A binder has few obvious handholds at this site on a GCN5-related N-acetyltransferase from Cellulosilyticum. Small alanines and a pair of methionines lie among glutamines, a lysine and two acids, spread across helices and a loop. The problem is to cover the nonpolar patches while giving the polar groups partners as good as the water they lose.

The target sequence: MFIRDIQAQDQAIYMQMSKDFYHSDATLFAMTDEQLQATLQKALQNSPFLRLVIIEEEQKTVGYGLLAFYWSNEAGGMVTQLEEFYVLPEYRGKQLGSQFLNWLIDSYSDQTARFRLEICSSNVGAKKLYEKYGFSTLDYIQMIKDMQ

The starting binder, a 94-residue minibinder: SEEEEFLKVLNELMTKMSKFFDELKRLAKAGKFDEFEKLFDDTAKSIVADLAAAFAKYAGNPKAVETLTQYATYFGNELEYSKEFAAKQRAKAQ

Here is the predicted structure of the unmutated complex.
Amino acid sequence: MFIRDIQAQDQAIYMQMSKDFYHSDATLFAMTDEQLQATLQKALQNSPFLRLVIIEEEQKTVGYGLLAFYWSNEAGGMVTQLEEFYVLPEYRGKQLGSQFLNWLIDSYSDQTARFRLEICSSNVGAKKLYEKYGFSTLDYIQMIKDMQ
Amino acid sequence: SEEEEFLKVLNELMTKMSKFFDELKRLAKAGKFDEFEKLFDDTAKSIVADLAAAFAKYAGNPKAVETLTQYATYFGNELEYSKEFAAKQRAKAQ
């Protein structure tokens, strides 16, 4: 597995994979192409709030990851949140989730106080994977207010 | 530079595609299927022409051709998805 920052020429592959991610049962939110492009442009501008990475196997693009960063007083430092993790269907079941988590933890272990992610409650397999890597449930209710 | 010009062409292509597919989805959700078909026919030809022009301009650059092929593939996939989405919306309206 090789992980690199997204580049401008990856736009079509990213749009394809991101739309596949949001068209699945992984999210309840409908996304516009403009929203997906805005995220890509923020990453290409080296925003400190997020990072988009391309996942490669044998020099082929096989997936992507989206990280978000913020400060948390409760965590005592920087939080690195795994927002999205997507692998093309033909590359699933090949332990790429484990390899990605190893990369994530190794890359940010000396600068992050907490790793965080969200999973659907029905995704028992993902829950088991994350628990193996030391993740545990955070007992808070999440609340949102969407702005127009 | 030639690289900066190419990236500008790619960005223009994707911006045009994104506006097109967002509008197609909006029309299908609104049950405006005649408007969907007209937009589909009119705008898809324009984007195909833009892709063809880009392929011709960068024909001598194998990396650029590979990247443009990814854009063409993405466009084709999203055209097919948009047709399927509209068909599902039409079935719901019955």

Every structure and outcome here is computed, and none is measured. The binder meets the target with its first and third helices. Each variant is built on the best design so far, called the reference, and every swap is in the binder.

Within the starting binder, the M17W swap sharply decreases predicted affinity for the target. The methionine, on helix 1, only grazes target D33, and with tryptophan there is no reliable model of the complex. The rigid double ring may be too bulky for this spot.

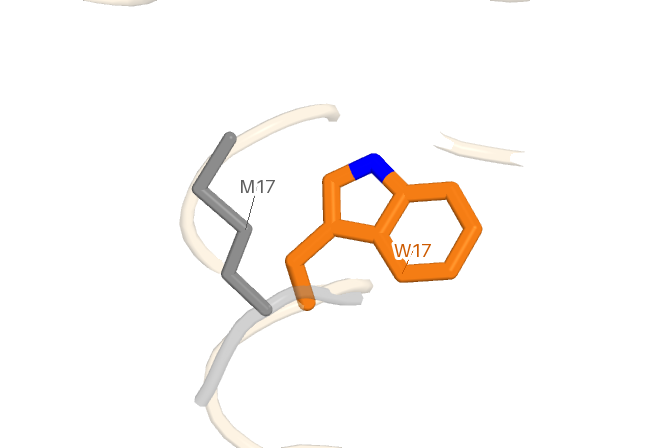
M17W, with the old side chain in gray and the new in orange; target residues, blue in these close-ups, are too distant to appear here. In every panel, a dashed line is a polar contact in that particular model; the text follows the consensus of the predictions, so the two can differ.

Engineered into the reference, A49Y, Y71L and Y81R are predicted to loosen binding. Binder A49 sits on helix 2 with no stable target contact, while on helix 3, Y71 rests on target A12 and Y81 on target H23. The variant has no dependable pose. Losing two aromatic faces could explain that, but the swaps can't be separated.

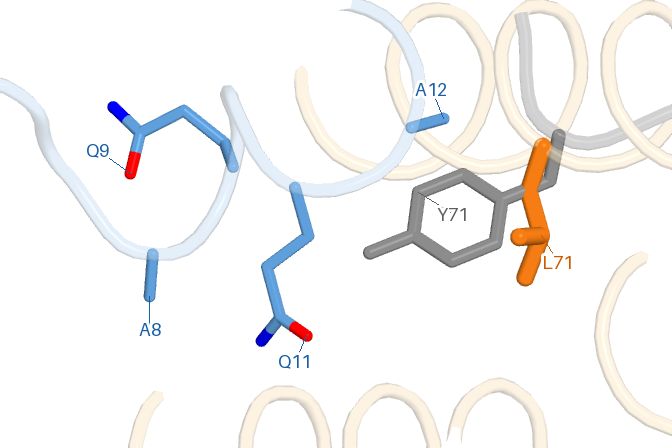
Y71L beside target A8, Q9, Q11 and A12.

Against the target, the N11D and K25L variant is predicted to perform better than the reference. On helix 1, lysine 25 hydrogen-bonds to the backbone of target M31, whereas leucine lies against target A30, a natural nonpolar partner. Position 11 goes from brushing the target to having no regular contact. Elsewhere, binder S18 gains a hydrogen bond to target D33 and binder F85 reaches target L28, though binder L7 leaves target A8. The swaps share the credit, and both carry forward.

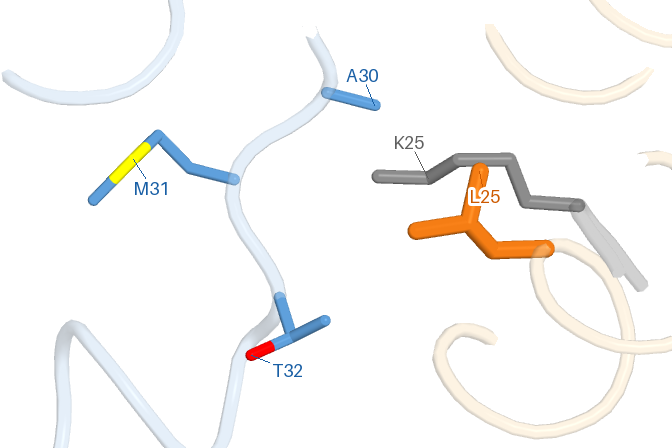
K25L with target A30, M31 and T32.

The T67I and Y81W pair leaves predicted affinity about where it was. On helix 3, isoleucine settles against target Q9, which threonine only skimmed, and tryptophan adds target A26 to the tyrosine's partners, H23 and A30. Binder F85 loses target L28, however, perhaps offsetting those gains. The reference stands.

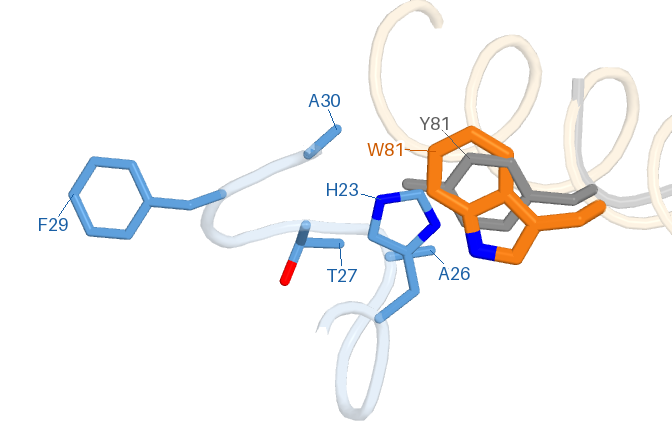
Y81W with the target loop, including H23, A26 and A30.

Added to the reference, Q70R and Y81M loosen modelled binding. Binder Q70, on helix 3, had been lying against target I13, and binder Y81 against target H23 and A30. No trustworthy pose emerges. A charge beside an isoleucine is one plausible cost, and the missing ring is another.

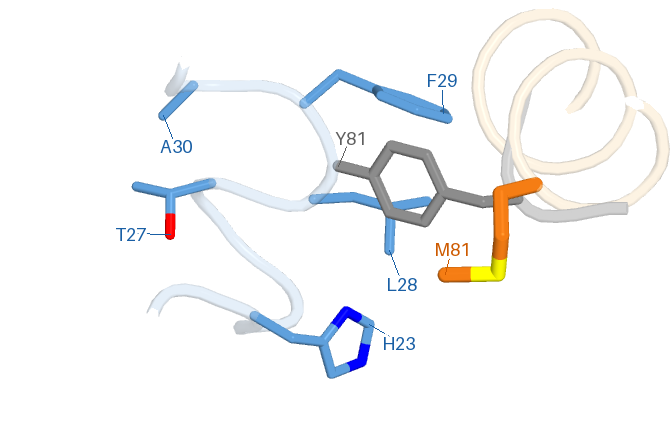
Y81M near target H23, L28 and A30.

The Q70L and F85M variant is expected to perform worse than the reference. Leucine keeps the glutamine's contact with target I13, but methionine lets go of target L28. Binder Y71 gains a hydrogen bond to target Q11, while binder Y74 loses one to target K19 and binder L10 slips off target Q9. A greasier partner for I13 looks sensible, yet the combination doesn't pay.

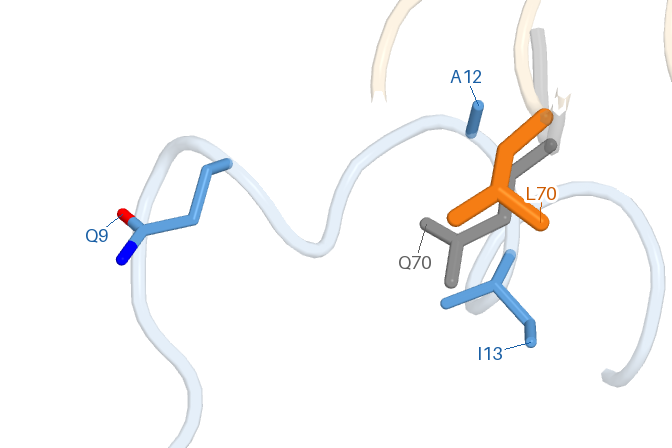
Q70L with target Q9, A12 and I13.

Together, M14W and K88F make no real difference to predicted affinity. Tryptophan on helix 1 covers the same target residues as methionine, Q11, A12 and M15, and position 88 stays clear of the target. Binder S18 loses its hydrogen bonds to target D33 and Q37, so the ring seems to fit at some cost to its neighbor. Neither swap is kept.

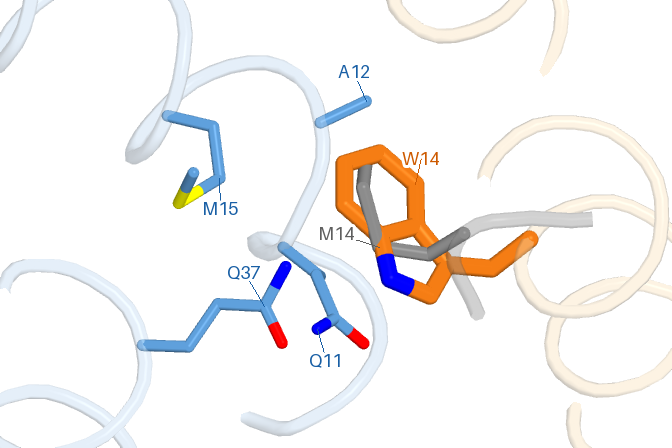
M14W with target Q11, A12, M15 and Q37.

Built into the reference, M17R, T73L and K88S are predicted to loosen binding severely, leaving no credible pose. None of the original residues does much at the interface: M17 grazes target D33, T73 grazes target Q16, and K88 has no lasting contact. Arginine near an aspartate sounds attractive, but as with tryptophan, position 17 may lack the room. The other swaps could also contribute.

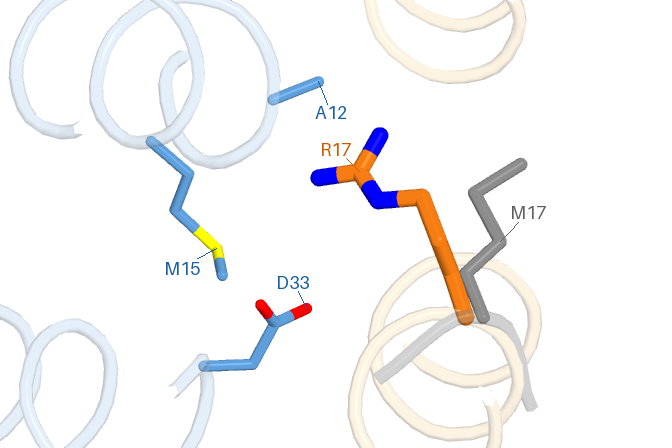
M17R laid onto the reference pose, with target A12, M15 and D33.

The F21Y, Q70F and E78Q variant performs far worse than the reference in the prediction. It adds a hydroxyl to a ring just touching target D33, puts a larger group beside target I13, and removes the charge behind binder E78's salt bridge to target K19. The lost bridge is a reasonable suspect, though with three swaps and no reliable pose that remains a guess.

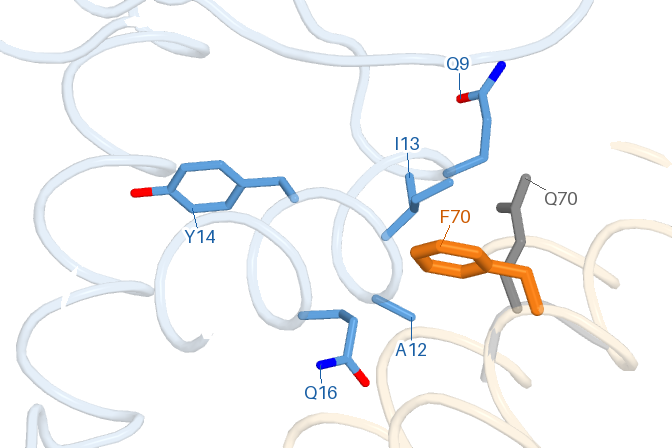
Q70F laid onto the reference pose, with nearby target residues including Q9, I13 and Q16.

On helix 3, Y74L, Y81Q and F85L leave computed affinity essentially unchanged. Leucine 74 gives up the tyrosine's hydrogen bonds to target K19 and D33 but still covers target M15 and Q16, and adds A12. Glutamine 81 leaves target H23 and A30, and leucine 85 scarcely reaches target L28. The contacts don't explain why so much can go, but none of these three rings appears indispensable. The reference stays.

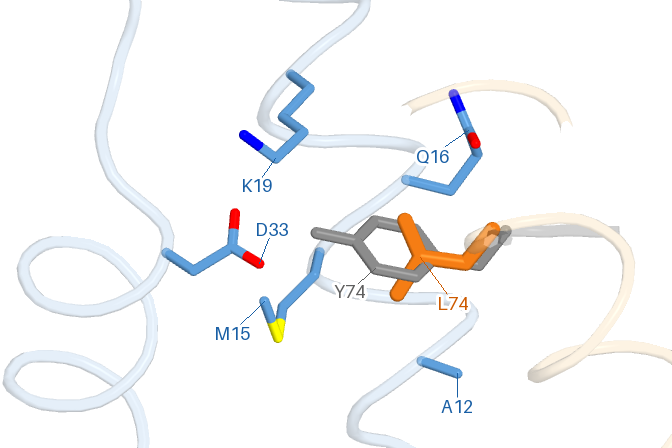
Y74L with target A12, M15, Q16, K19 and D33.

Introduced together, M14L and S18Q greatly loosen predicted binding, and no convincing complex forms. Binder M14 had covered target Q11, A12 and M15, while binder S18 hydrogen-bonded to target D33 and Q37. Those bonds were lost without harm in the M14W variant, so glutamine's extra length or leucine's branched shape seems a likelier cause.

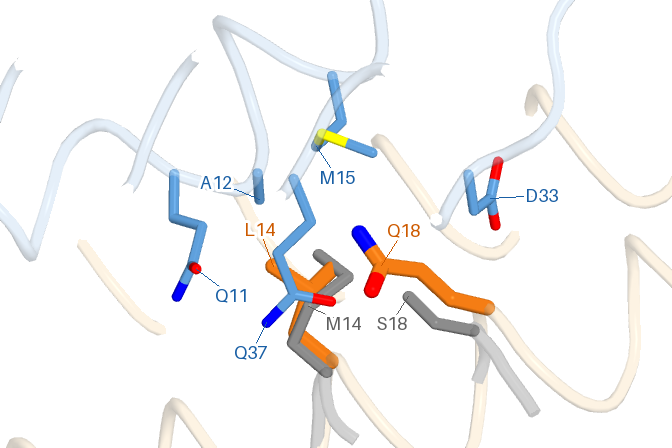
S18Q and M14L with target Q11, A12, M15, D33 and Q37.

The M17I, A44G and F85L variant is predicted to perform on par with the reference. Neither isoleucine 17 nor glycine 44, on helix 2, holds a target contact. Leucine 85 shifts from target L28 to T27 and F29, and binder L25 loses target A30. Nothing is carried forward, but the tolerance of compact isoleucine fits the idea that space at 17 is limited.

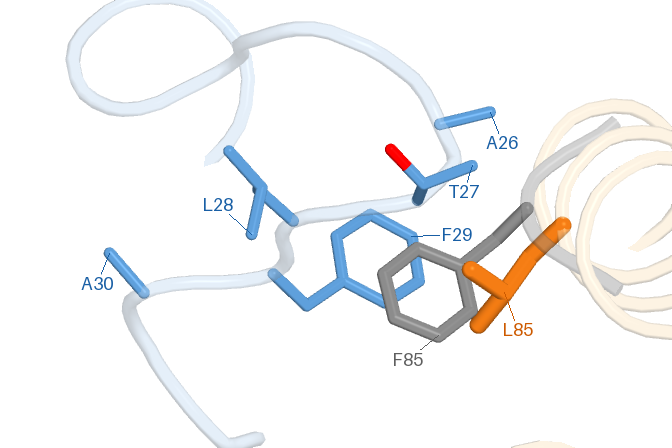
F85L with the target loop from A26 to A30.

On its own, F21G increases predicted affinity. The phenylalanine only brushes target D33, and glycine makes no consistent contact. Binder Y74 picks up target A12, while binder M14 loses target M15 and binder D22 loses its hold on target D33. Removing the ring may let the helices settle differently, but the contacts don't account for the gain. This becomes the reference.

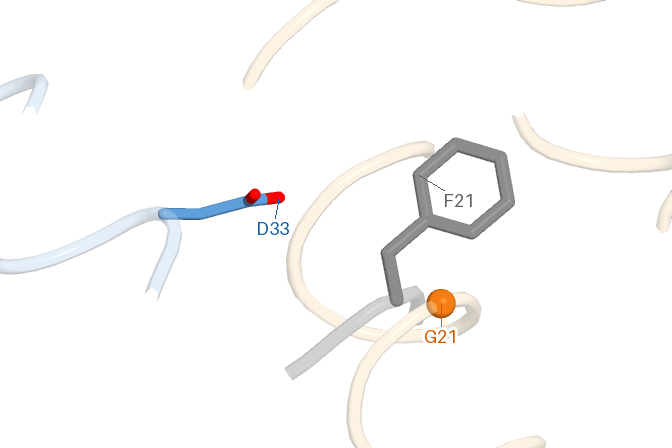
F21G beside target D33.

Engineered into that design, F20R and T67I tighten predicted binding. Position 20, on helix 1, stays off the target with either residue. Isoleucine 67 lies against target Q9, as threonine does in this reference, but offers a more nonpolar surface. Since T67I was neutral alongside Y81W, the gain may depend on context or on the arginine. Both swaps are kept.

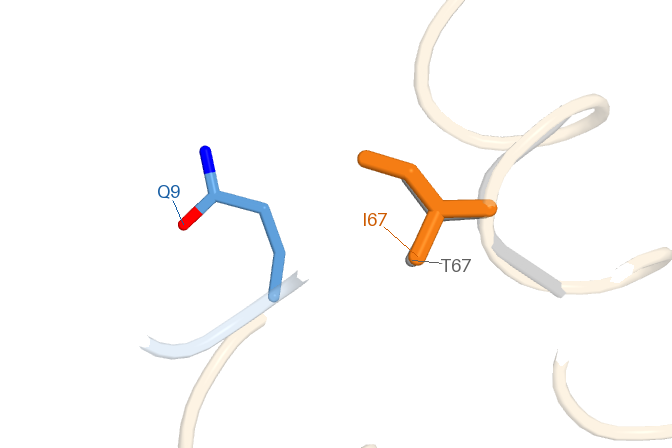
T67I beside target Q9.

The Y71W and Y74A variant is expected to perform far worse than the reference. Both binder tyrosines cover target A12, and Y74 also spans target M15 and Q16 and hydrogen-bonds to target K19. No secure pose remains. Leucine was tolerated at 74, so alanine may simply leave a hole, or tryptophan at 71 may crowd the target helix.

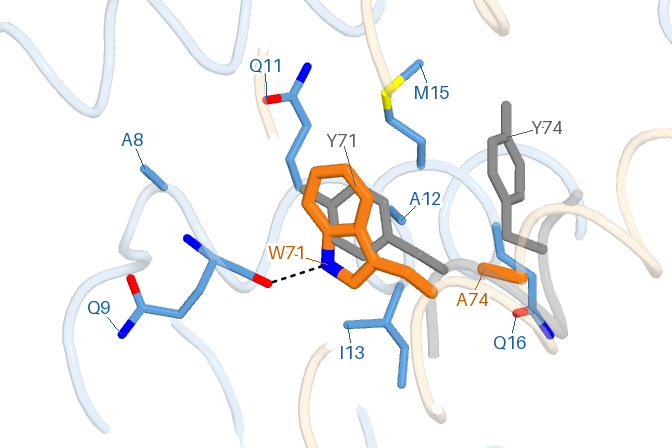
Y74A and Y71W along the target helix, including A12, M15 and Q16.

Within the binder, G21F, Y81W and Q89R increase modelled affinity. The restored phenylalanine now leans on target D33, and binder D22 regains its backbone hydrogen bond to that residue. Tryptophan 81 reaches target H23 and A30, from which the tyrosine had drifted, while position 89 stays away from the target. Both removing and restoring F21 have now accompanied gains, so its value may depend on its surroundings. All three swaps carry forward.

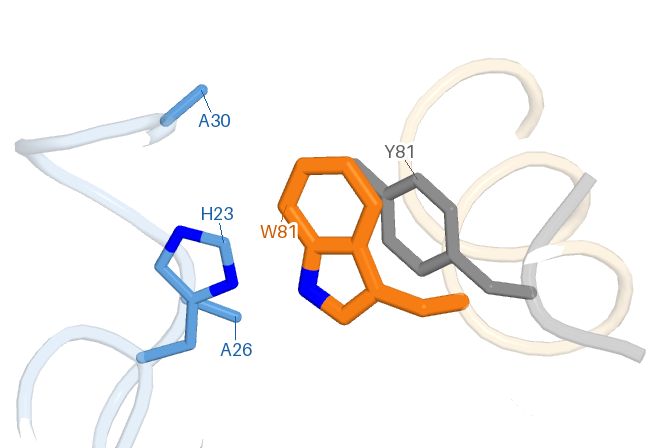
Y81W with target H23, A26 and A30.

Placed in the reference, L7I preserves predicted binding. Near the start of helix 1, leucine touches target Q9 and isoleucine touches target A8 instead, apparently an even trade. The leucine stays.

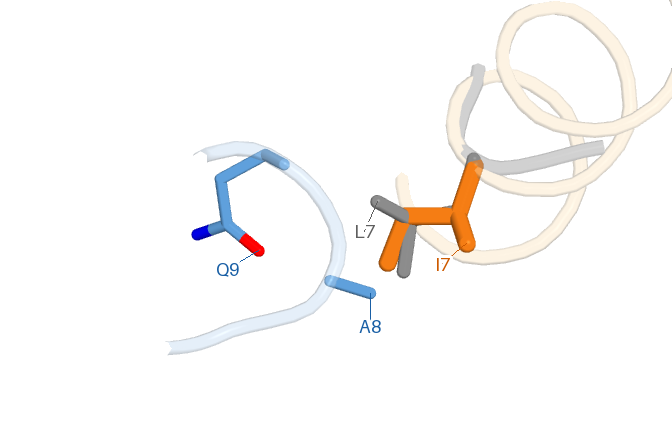
L7I with target A8 and Q9.

The best design overall is the one reached with G21F, Y81W and Q89R. It differs from the start by N11D, F20R, K25L, T67I, Y81W and Q89R, has a confidently modelled interface, and is predicted to bind far better.

Its sequence: SEEEEFLKVLDELMTKMSKRFDELLRLAKAGKFDEFEKLFDDTAKSIVADLAAAFAKYAGNPKAVEILTQYATYFGNELEWSKEFAAKRRAKAQ

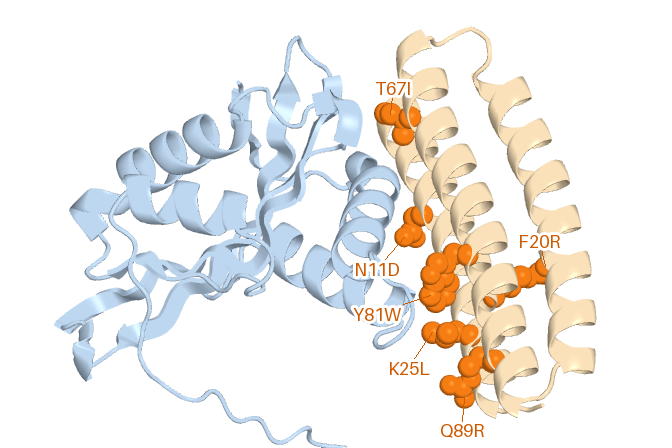
The final complex, with the target in pale blue, the binder in pale orange and side chains that differ from the start as orange spheres.

The predictions favor a binder that covers the target's A12 and M15 patch with substantial nonpolar side chains: methionine or tryptophan at 14, tyrosine at 71, and tyrosine or leucine at 74. Around that center, the best design sets I67 against target Q9, and L25 and W81 against the target loop at A30 and H23, though each arrived with other swaps.

For the polar groups, the favored arrangement has small S18 beside target D33 and Q37, and binder D22 bonding to the backbone of target D33 and E34 despite their like charges. Binder N77 hydrogen-bonds to target Q16, and binder E78 pairs with target K19. The clearest thing to avoid is tryptophan at 17. With less certainty, since they were tried only in combination, the predictions also argue against arginine at 17, replacing Q70 or Y71, neutralizing E78, shrinking Y74 to alanine, and pairing leucine at 14 with glutamine at 18.